Designing a minibinder against a Halanaerobium polyolivorans GGDEF domain-containing protein

Target sequence: MANTNAALDRLYYQNELKYKSYHDGLTNLYNRRFFEEEMERLDVERQLPISIIMADLNGLKLINDNYGHEKGDEVLIKTAEILKKSLREEDIVARLGGDEFAILMPKTNKEQADRIIKRIKDKIDQITAKKALPISLALGTATKEKAVENIYEVLRKADNKMYQDKLSKNKKR

Starting binder sequence: MTRREQILRNMAKLEFHMAGFGRRYPEAAKKLDQEGPPPGYTPEEVLAPPNDFESEEEAAIRLRAAMAEYRRLKRLLAE

The predicted pose of the binder on its target:
């Protein structure tokens, strides 16, 4: 009996370590490691088209500096909730680190990805209008249409569009 | 996937990782390429996604290794 209980405790501990190896500790989203591994696994012809969204929280450093890390954590957690609620179960949502998020959407074309971006923006607007949380996202998307295309080039294209969106909003400050 | 396609894929992966580093650590990115690749990094380790728990110093060392691998892959494309 005692040996059986110890074995169950070890199995639980090992499963918790596996969970932590793939999830962000603050938001419980997938982490960067899982996102890149899953992106490579899903990069096959039958999953095409594949759309990627890159997202970055605007002004997170300023929030942390002015209101403390607890407030910044609230914004990160709420952002994660909004992203998950805007997506289908088969879609992959990850926090890549700091203030950056990524979304992987198999069997999703450009027009569908654009509608998902609009849904994300609408949810942010609703929360911001009702709450004191200052959530603003820079967003960029790109779609892999053909098997010959390099999925990491598609990822870079989405990242570049997100960064340009971030720069345009920072200039407005 | 052909060898050429794999090289191009790995180069694009390294470019994505390096772009993220430059945004997080702009001052460290300015010092990039001042030294050769650090010992102990394999291509597999360099291609792995960045560790969430690494310090700026650890990230800079990994970035130097990533740049060295990128240059190696670029030379292989020229062969």
């Amino acid at each position: 009996m005692a040996n059986t209980n110890a074995a169950l405790d070890r199995l639980y501990y090992q499963n918790e370590l596996k969970y932590k190896s793939y999830h962000d500790g603050l938001t419980n989203l997938y982490n960067r490691r899982f996102f890149e591994e899953e992106m490579e696994r899903l990069d096959v012809e039958r999953q095409l088209p594949i759309s990627i969204i890159m997202a970055d929280l605007n002004g997170l450093k300023l929030i942390n500096d002015n209101y403390g890390h607890e407030k910044g954590d609230e914004v990160l957690i709420k952002t994660a909730e909004i992203l998950k609620k805007s997506l289908r179960e088969e879609d992959i949502v990850a926090r890549l680190g700091g203030d950056e998020f990524a979304i992987l959407m198999p069997k999703t074309n450009k027009e569908q990805a654009d509608r998902i971006i609009k849904r994300i923006k609408d949810k942010i607007d609703q929360i911001t209008a009702k709450k004191a949380l200052p959530i603003s996202l820079a967003l960029g998307t790109a779609t892999k249409e053909k098997a010959v295309e390099n999925i990491y080039e598609v990822l870079r294209k989405a990242d570049n569009k997100m960064y340009q969106d971030k720069l345009s909003k920072n200039k407005k400050r | 996937m052909t060898r050429r396609e794999q090289i191009l894929r790995n180069m694009a992966k390294l470019e994505f990782h390096m772009a993220g580093f430059g945004r997080r650590y702009p001052e460290a990115a300015k010092k990039l390429d001042q030294e050769g690749p650090p010992p102990g990094y394999t291509p597999e380790e360099v291609l792995a996604p960045p560790n969430d728990f690494e310090s700026e110093e650890e990230a800079a060392i990994r970035l130097r290794a990533a740049m060295a691998e990128y240059r190696r892959l670029k030379r292989l494309l020229a062969e």

All structures here are computer models, and every effect on binding is predicted from them rather than measured.

1. What does A19F do to the starting design, the first baseline? A19, in the binder's first helix, only grazes the target's D159. The mutant is a far poorer predicted binder, and the baseline stays. No reliable pose emerges, so the cause is uncertain, but there may be no room for a ring here.

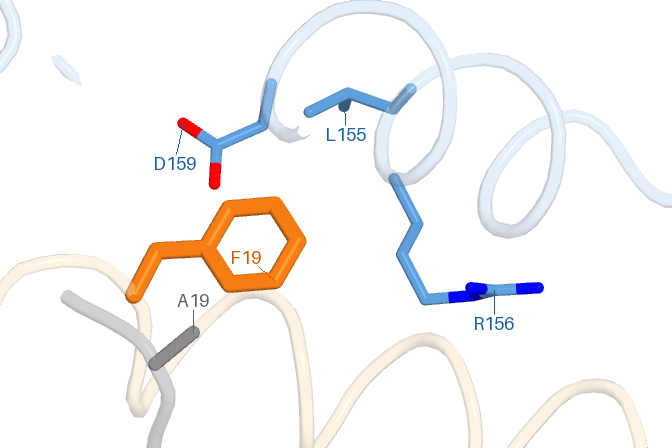
Binder mutation A19F beside the target's L155, R156 and D159, with the old side chain gray, the new one orange and target residues blue. Dashes in these pictures mark polar contacts in a single prediction; the text counts only contacts that most of the models share.

2. How does A12I fare? On the same helix, A12 rests against the target's Y152 and E153. Computed binding goes down, and the mutation is dropped. The model again cannot place the binder with confidence. Perhaps branched isoleucine prevents the close approach that alanine allows.

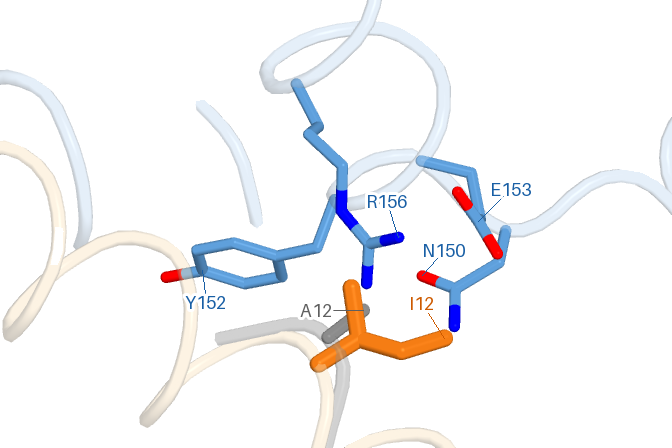
A12I with the target's N150, Y152, E153 and R156.

3. What happens with R9Q? The binder's R9, also in the first helix, brushes the target's E40, D43 and N150 through Y152. The mutant ranks about level with the baseline and is not kept. Glutamine settles against the target's N150 and Y152, which may offset the loss of a loosely engaged charge.

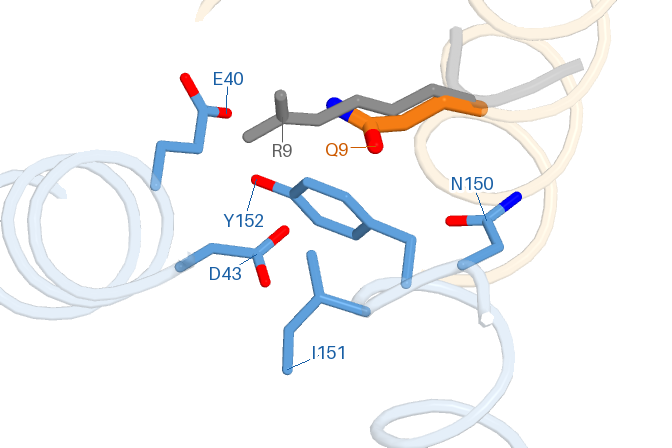
R9Q with the target's E40, D43, N150, I151 and Y152.

4. What comes of pairing Q6E with L8N? Early in the first helix, Q6 has no lasting contact with the target, while L8 makes a backbone hydrogen bond with the target's N150. The pair comes out ahead in the prediction and becomes the baseline. E6 stays clear of the target and N8 keeps the same bond, so the contacts neither explain the gain nor show which mutation supplies it.

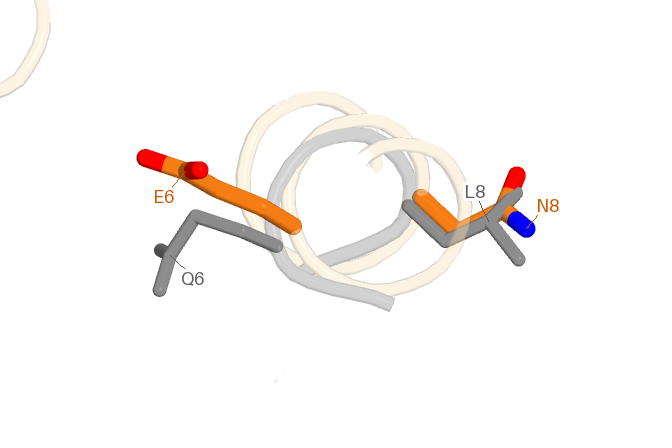
L8N and Q6E, with no target residue near enough to draw.

5. How do G20A, K31Y and L32M work together? G20, in the first helix, just reaches the target's E100. The binder's K31, in the second helix, and L32, in a loop, have no steady partners. This mutant is a better predicted binder, and all three mutations carry forward. Their own contacts are unchanged, but the binder's loop shifts: P49 and P50 give up packing, while N51 meets the target's N31 and hydrogen-bonds to the backbone of its R32. Alanine may steady the helix better than glycine, though no mutation can be credited separately.

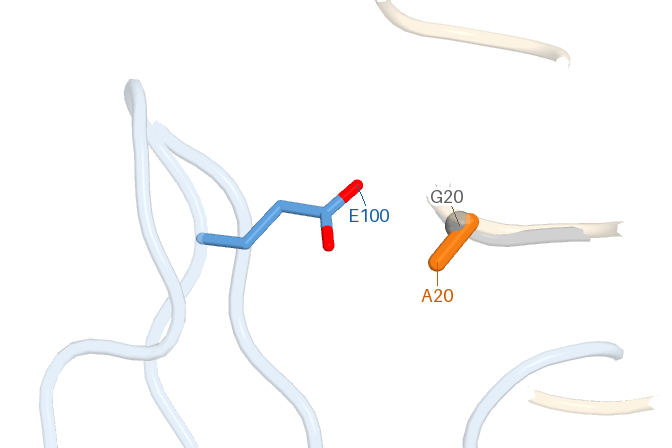
G20A with the target's E100.

6. Can lysine stand in for arginine in R23K? From the first helix, R23 forms salt bridges with the target's E100 and D159 and lies against its Y163. The mutant scores far below the baseline and is set aside. K23 retains only the bridge to E100, and the binder's N51 loses its hold on the target's R32 and L96. Arginine's broad, flat tip can probably span both acids and meet the ring in a way lysine cannot.

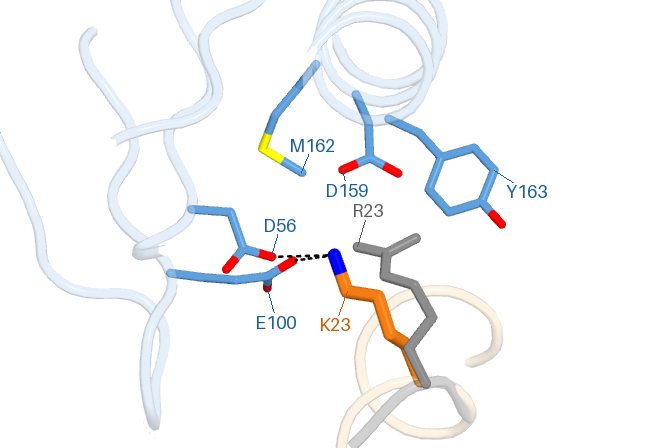
R23K with the target's D56, E100, D159, M162 and Y163.

7. What is the effect of A48W? A48 sits in a binder loop, without steady contact with the target. Computed binding goes up, and W48 joins the baseline. The tryptophan lies across the target's helical R33, E36, E37 and E40, and the binder's R9 gains a salt bridge with E40. These charged side chains have nonpolar stems, which likely offer a good resting place for a large, flat ring.

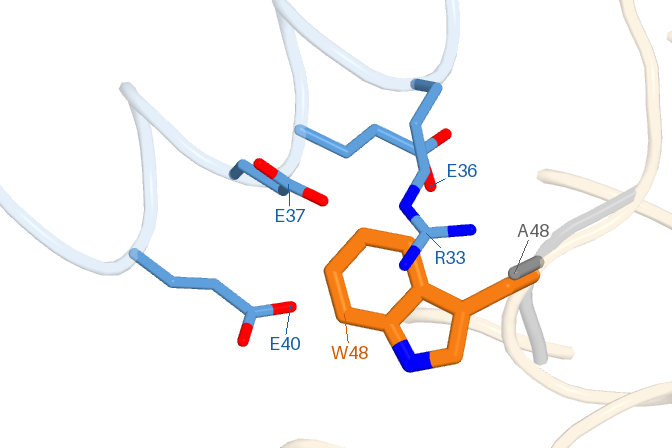
A48W with the target's R33, E36, E37 and E40.

8. Where does the combination of E15A, W48D and N51D rank? The binder's helical E15 forms a salt bridge with the target's R156, and W48 covers the patch from R33 to E40. In the loop, N51 hydrogen-bonds to the backbone of the target's R32 and R95 and packs against its L96 and G97. The mutant ranks worse and is not adopted. D48 pairs with the target's R33 and D51 with its R32, while A15 still touches R156 but cannot bridge to it. The new charge pairs apparently do not repay the lost packing and bonds.

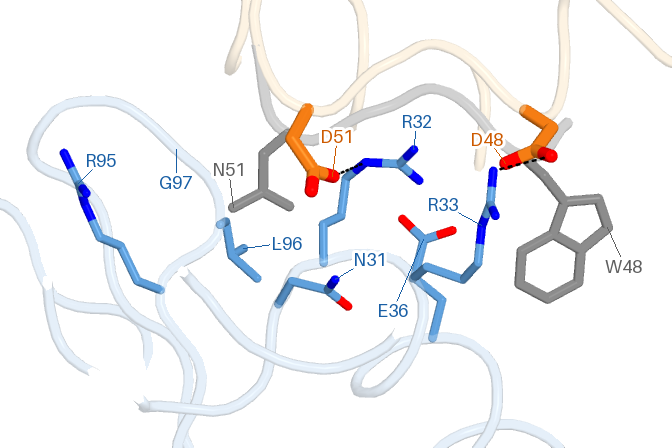
N51D and W48D with the target's N31, R32, R33, E36, R95, L96 and G97.

9. What if N51D accompanies A20F instead? A20 skims the target's E100, and N51 has the backbone bonds just described. The prediction is essentially unchanged, so the baseline stands. F20 reaches the target's R32, L96 and E100, while D51 bridges to R32 and hydrogen-bonds to N31 and the backbone of R33. However, the binder's F16 leaves the target's L96, and R23 leaves its Y163. Gains and losses may cancel.

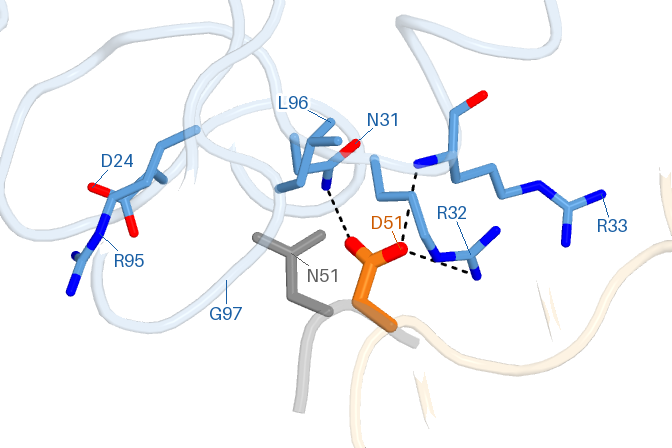
N51D with the target's D24, N31, R32, R33, R95, L96 and G97.

10. How does the first helix respond to F16Q, R23K and R24K? F16 nestles among the target's M54, L96, L155, R156 and D159. R23 spans the target's two acids, and R24 hydrogen-bonds to the backbone of its G97, close to the like-charged R32. The mutant falls far behind in the prediction and is discarded. It has no dependable pose to inspect. R23K is already costly alone, and polar glutamine in a largely nonpolar pocket plausibly adds to the loss.

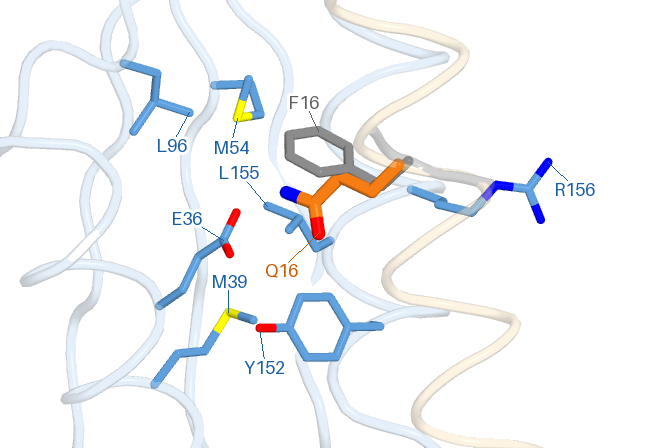
F16Q laid onto the baseline's pose, with the target's E36, M39, M54, L96, Y152, L155 and R156.

11. What follows from R9A, F21Q and N51R? R9 now bridges to the target's E40 and touches its Y152. F21, in the first helix, leans on the target's R32, and N51 holds the backbone of R32 and R95. Computed binding drops steeply, and none of the mutations is kept. With no trustworthy pose, the cause is open. One possibility is that a new arginine is repelled by those two target arginines.

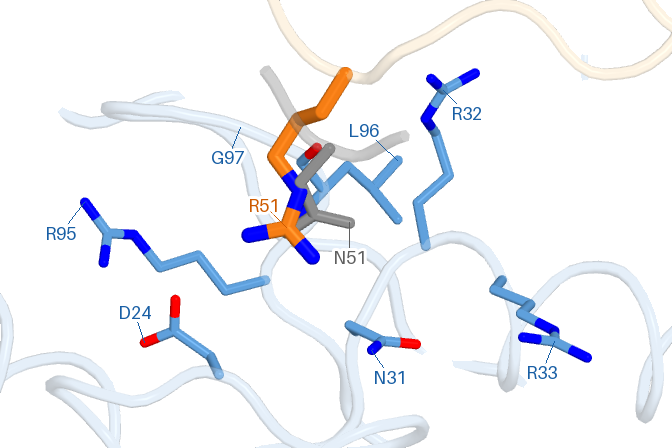
N51R with the target's D24, N31, R32, R33, R95, L96 and G97.

12. Does the type of nonpolar side chain matter in W48I? W48 lies over the target's R33, E36, E37 and E40. The mutant ranks far worse, so tryptophan stays. Isoleucine only grazes R33. Although the binder's P49 picks up some packing, R9 and K13 lose salt bridges to the target's E40 and E36, respectively. The patch seems to reward a broad ring more than nonpolar character alone.

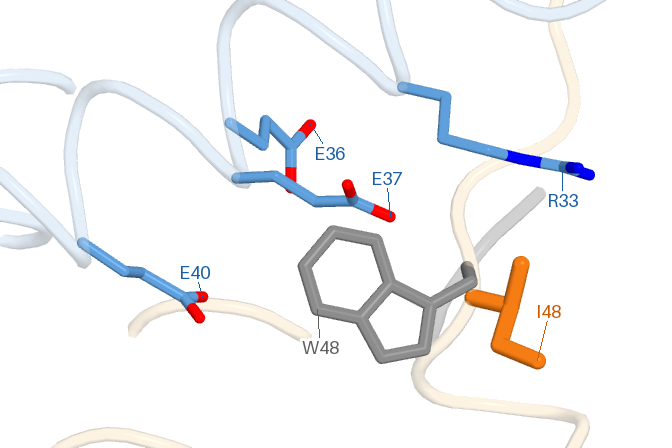
W48I with the target's R33, E36, E37 and E40.

13. What do F16Y and F21L do as a pair? F16 occupies the pocket containing the target's M54 and L96, and F21 rests on its R32. The result is a much poorer predicted binder, which is not retained. Y16 keeps the target's L155, R156 and D159 but loses M54 and L96, and L21 has no steady partner. The binder's N8, A12 and E15 also shed contacts. The added hydroxyl may unseat the helix, though the lost ring at 21 could matter too.

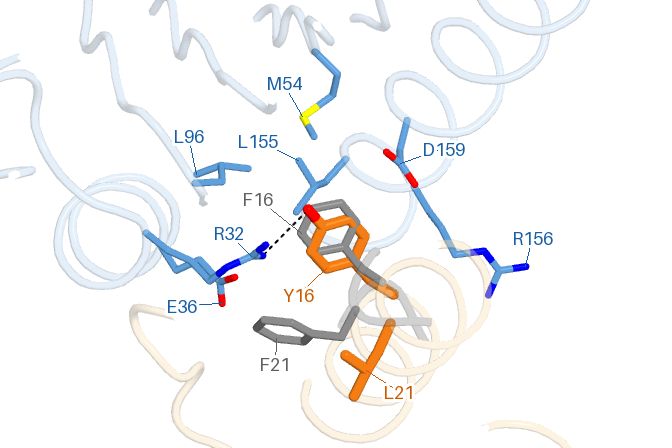
F16Y and F21L with the target's R32, E36, M54, L96, L155, R156 and D159.

14. How does N8D with N51Y compare? N8 makes a backbone hydrogen bond with the target's N150, and N51 bonds to the backbone of its R32 and R95. The mutant scores well below the baseline, a large loss, and is dropped. D8 hardly reaches N150. Y51 packs against the target's N31 and R95 through G97 without the hydrogen bonds, and the binder's R24 loses its bond to G97. Packing seems a poor substitute for these polar links, though either mutation could be responsible.

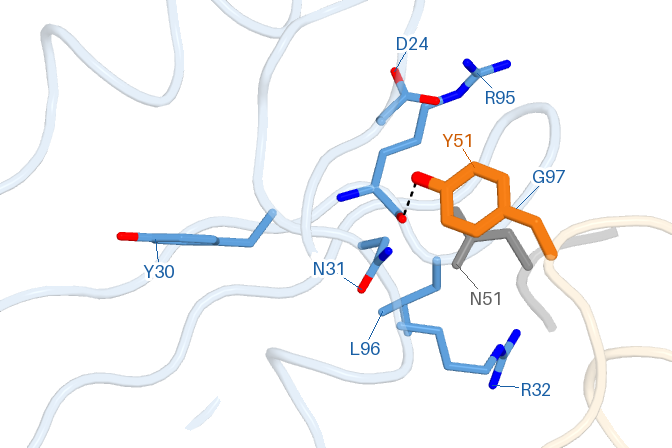
N51Y with the target's D24, Y30, N31, R32, R95, L96 and G97.

15. And what about F16L with F21Y? In the baseline, F16 reaches the target's M54 and L96, while F21 lies against its R32. This pair comes out far behind in the prediction and is not kept. Y21 preserves its packing and adds a hydrogen bond to R32. L16 picks up the target's Y152 but, like tyrosine before it, misses M54 and L96. That shared loss points toward position 16, although it is never mutated alone.

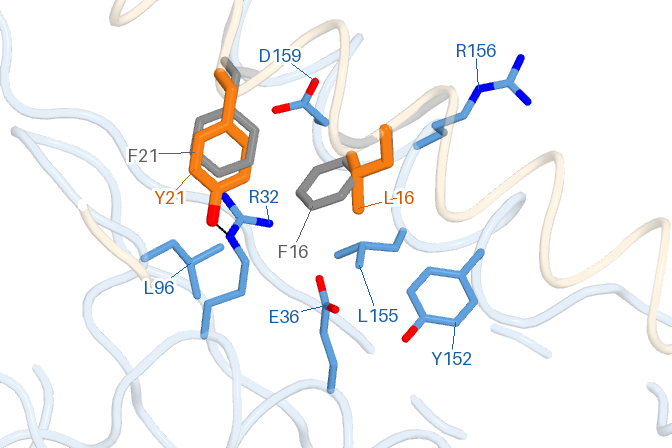
F16L and F21Y with the target's R32, E36, L96, Y152, L155, R156 and D159.

16. What does lengthening an acid do in D52E? The binder's loop residue D52 hydrogen-bonds to the backbone of the target's G98. Computed binding holds about steady, and the baseline is unchanged. E52 only brushes G98, suggesting that the bond contributes little, or that its loss is offset as the binder's R24 parts from the target's like-charged R32.

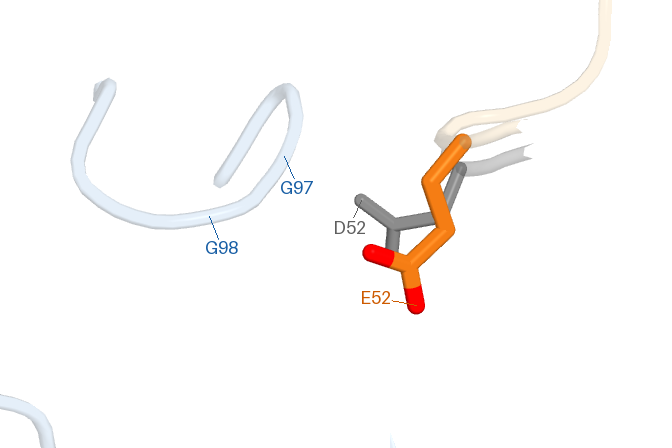
D52E with the target's G97 and G98.

The best design overall is mutant 7, which carries Q6E, L8N, G20A, K31Y, L32M and A48W. It has a confidently modelled interface and is a far better predicted binder than the starting design.

Final binder sequence: MTRREEINRNMAKLEFHMAAFGRRYPEAAKYMDQEGPPPGYTPEEVLWPPNDFESEEEAAIRLRAAMAEYRRLKRLLAE

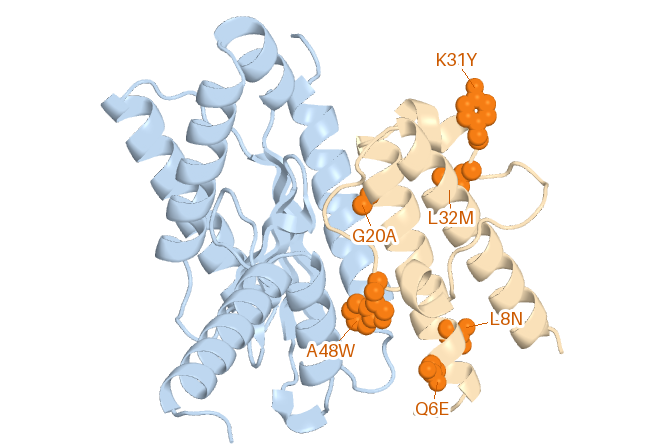
The whole final complex, with the target pale blue, the binder pale orange and the side chains that differ from the start as orange spheres.

For this target, the predictions favor a helix and a loop working together. The clearest preferences are arginine at binder position 23, spanning the target's E100 and D159 beside Y163, and tryptophan at 48, covering its R33, E36, E37 and E40. Evidence from combined mutations also favors phenylalanine at 16, reaching the target's M54 and L96, and a small hydrogen-bonding side chain at 51. Around these, the binder's R9, K13 and E15 meet opposite charges, and F21 rests on the target's R32.

The predictions argue against enlarging the binder's alanines at 12 and 19, using lysine at 23, or trading the ring at 48 for isoleucine. Adding salt bridges at the expense of existing packing and hydrogen bonds brings no predicted gain in the mutants tried.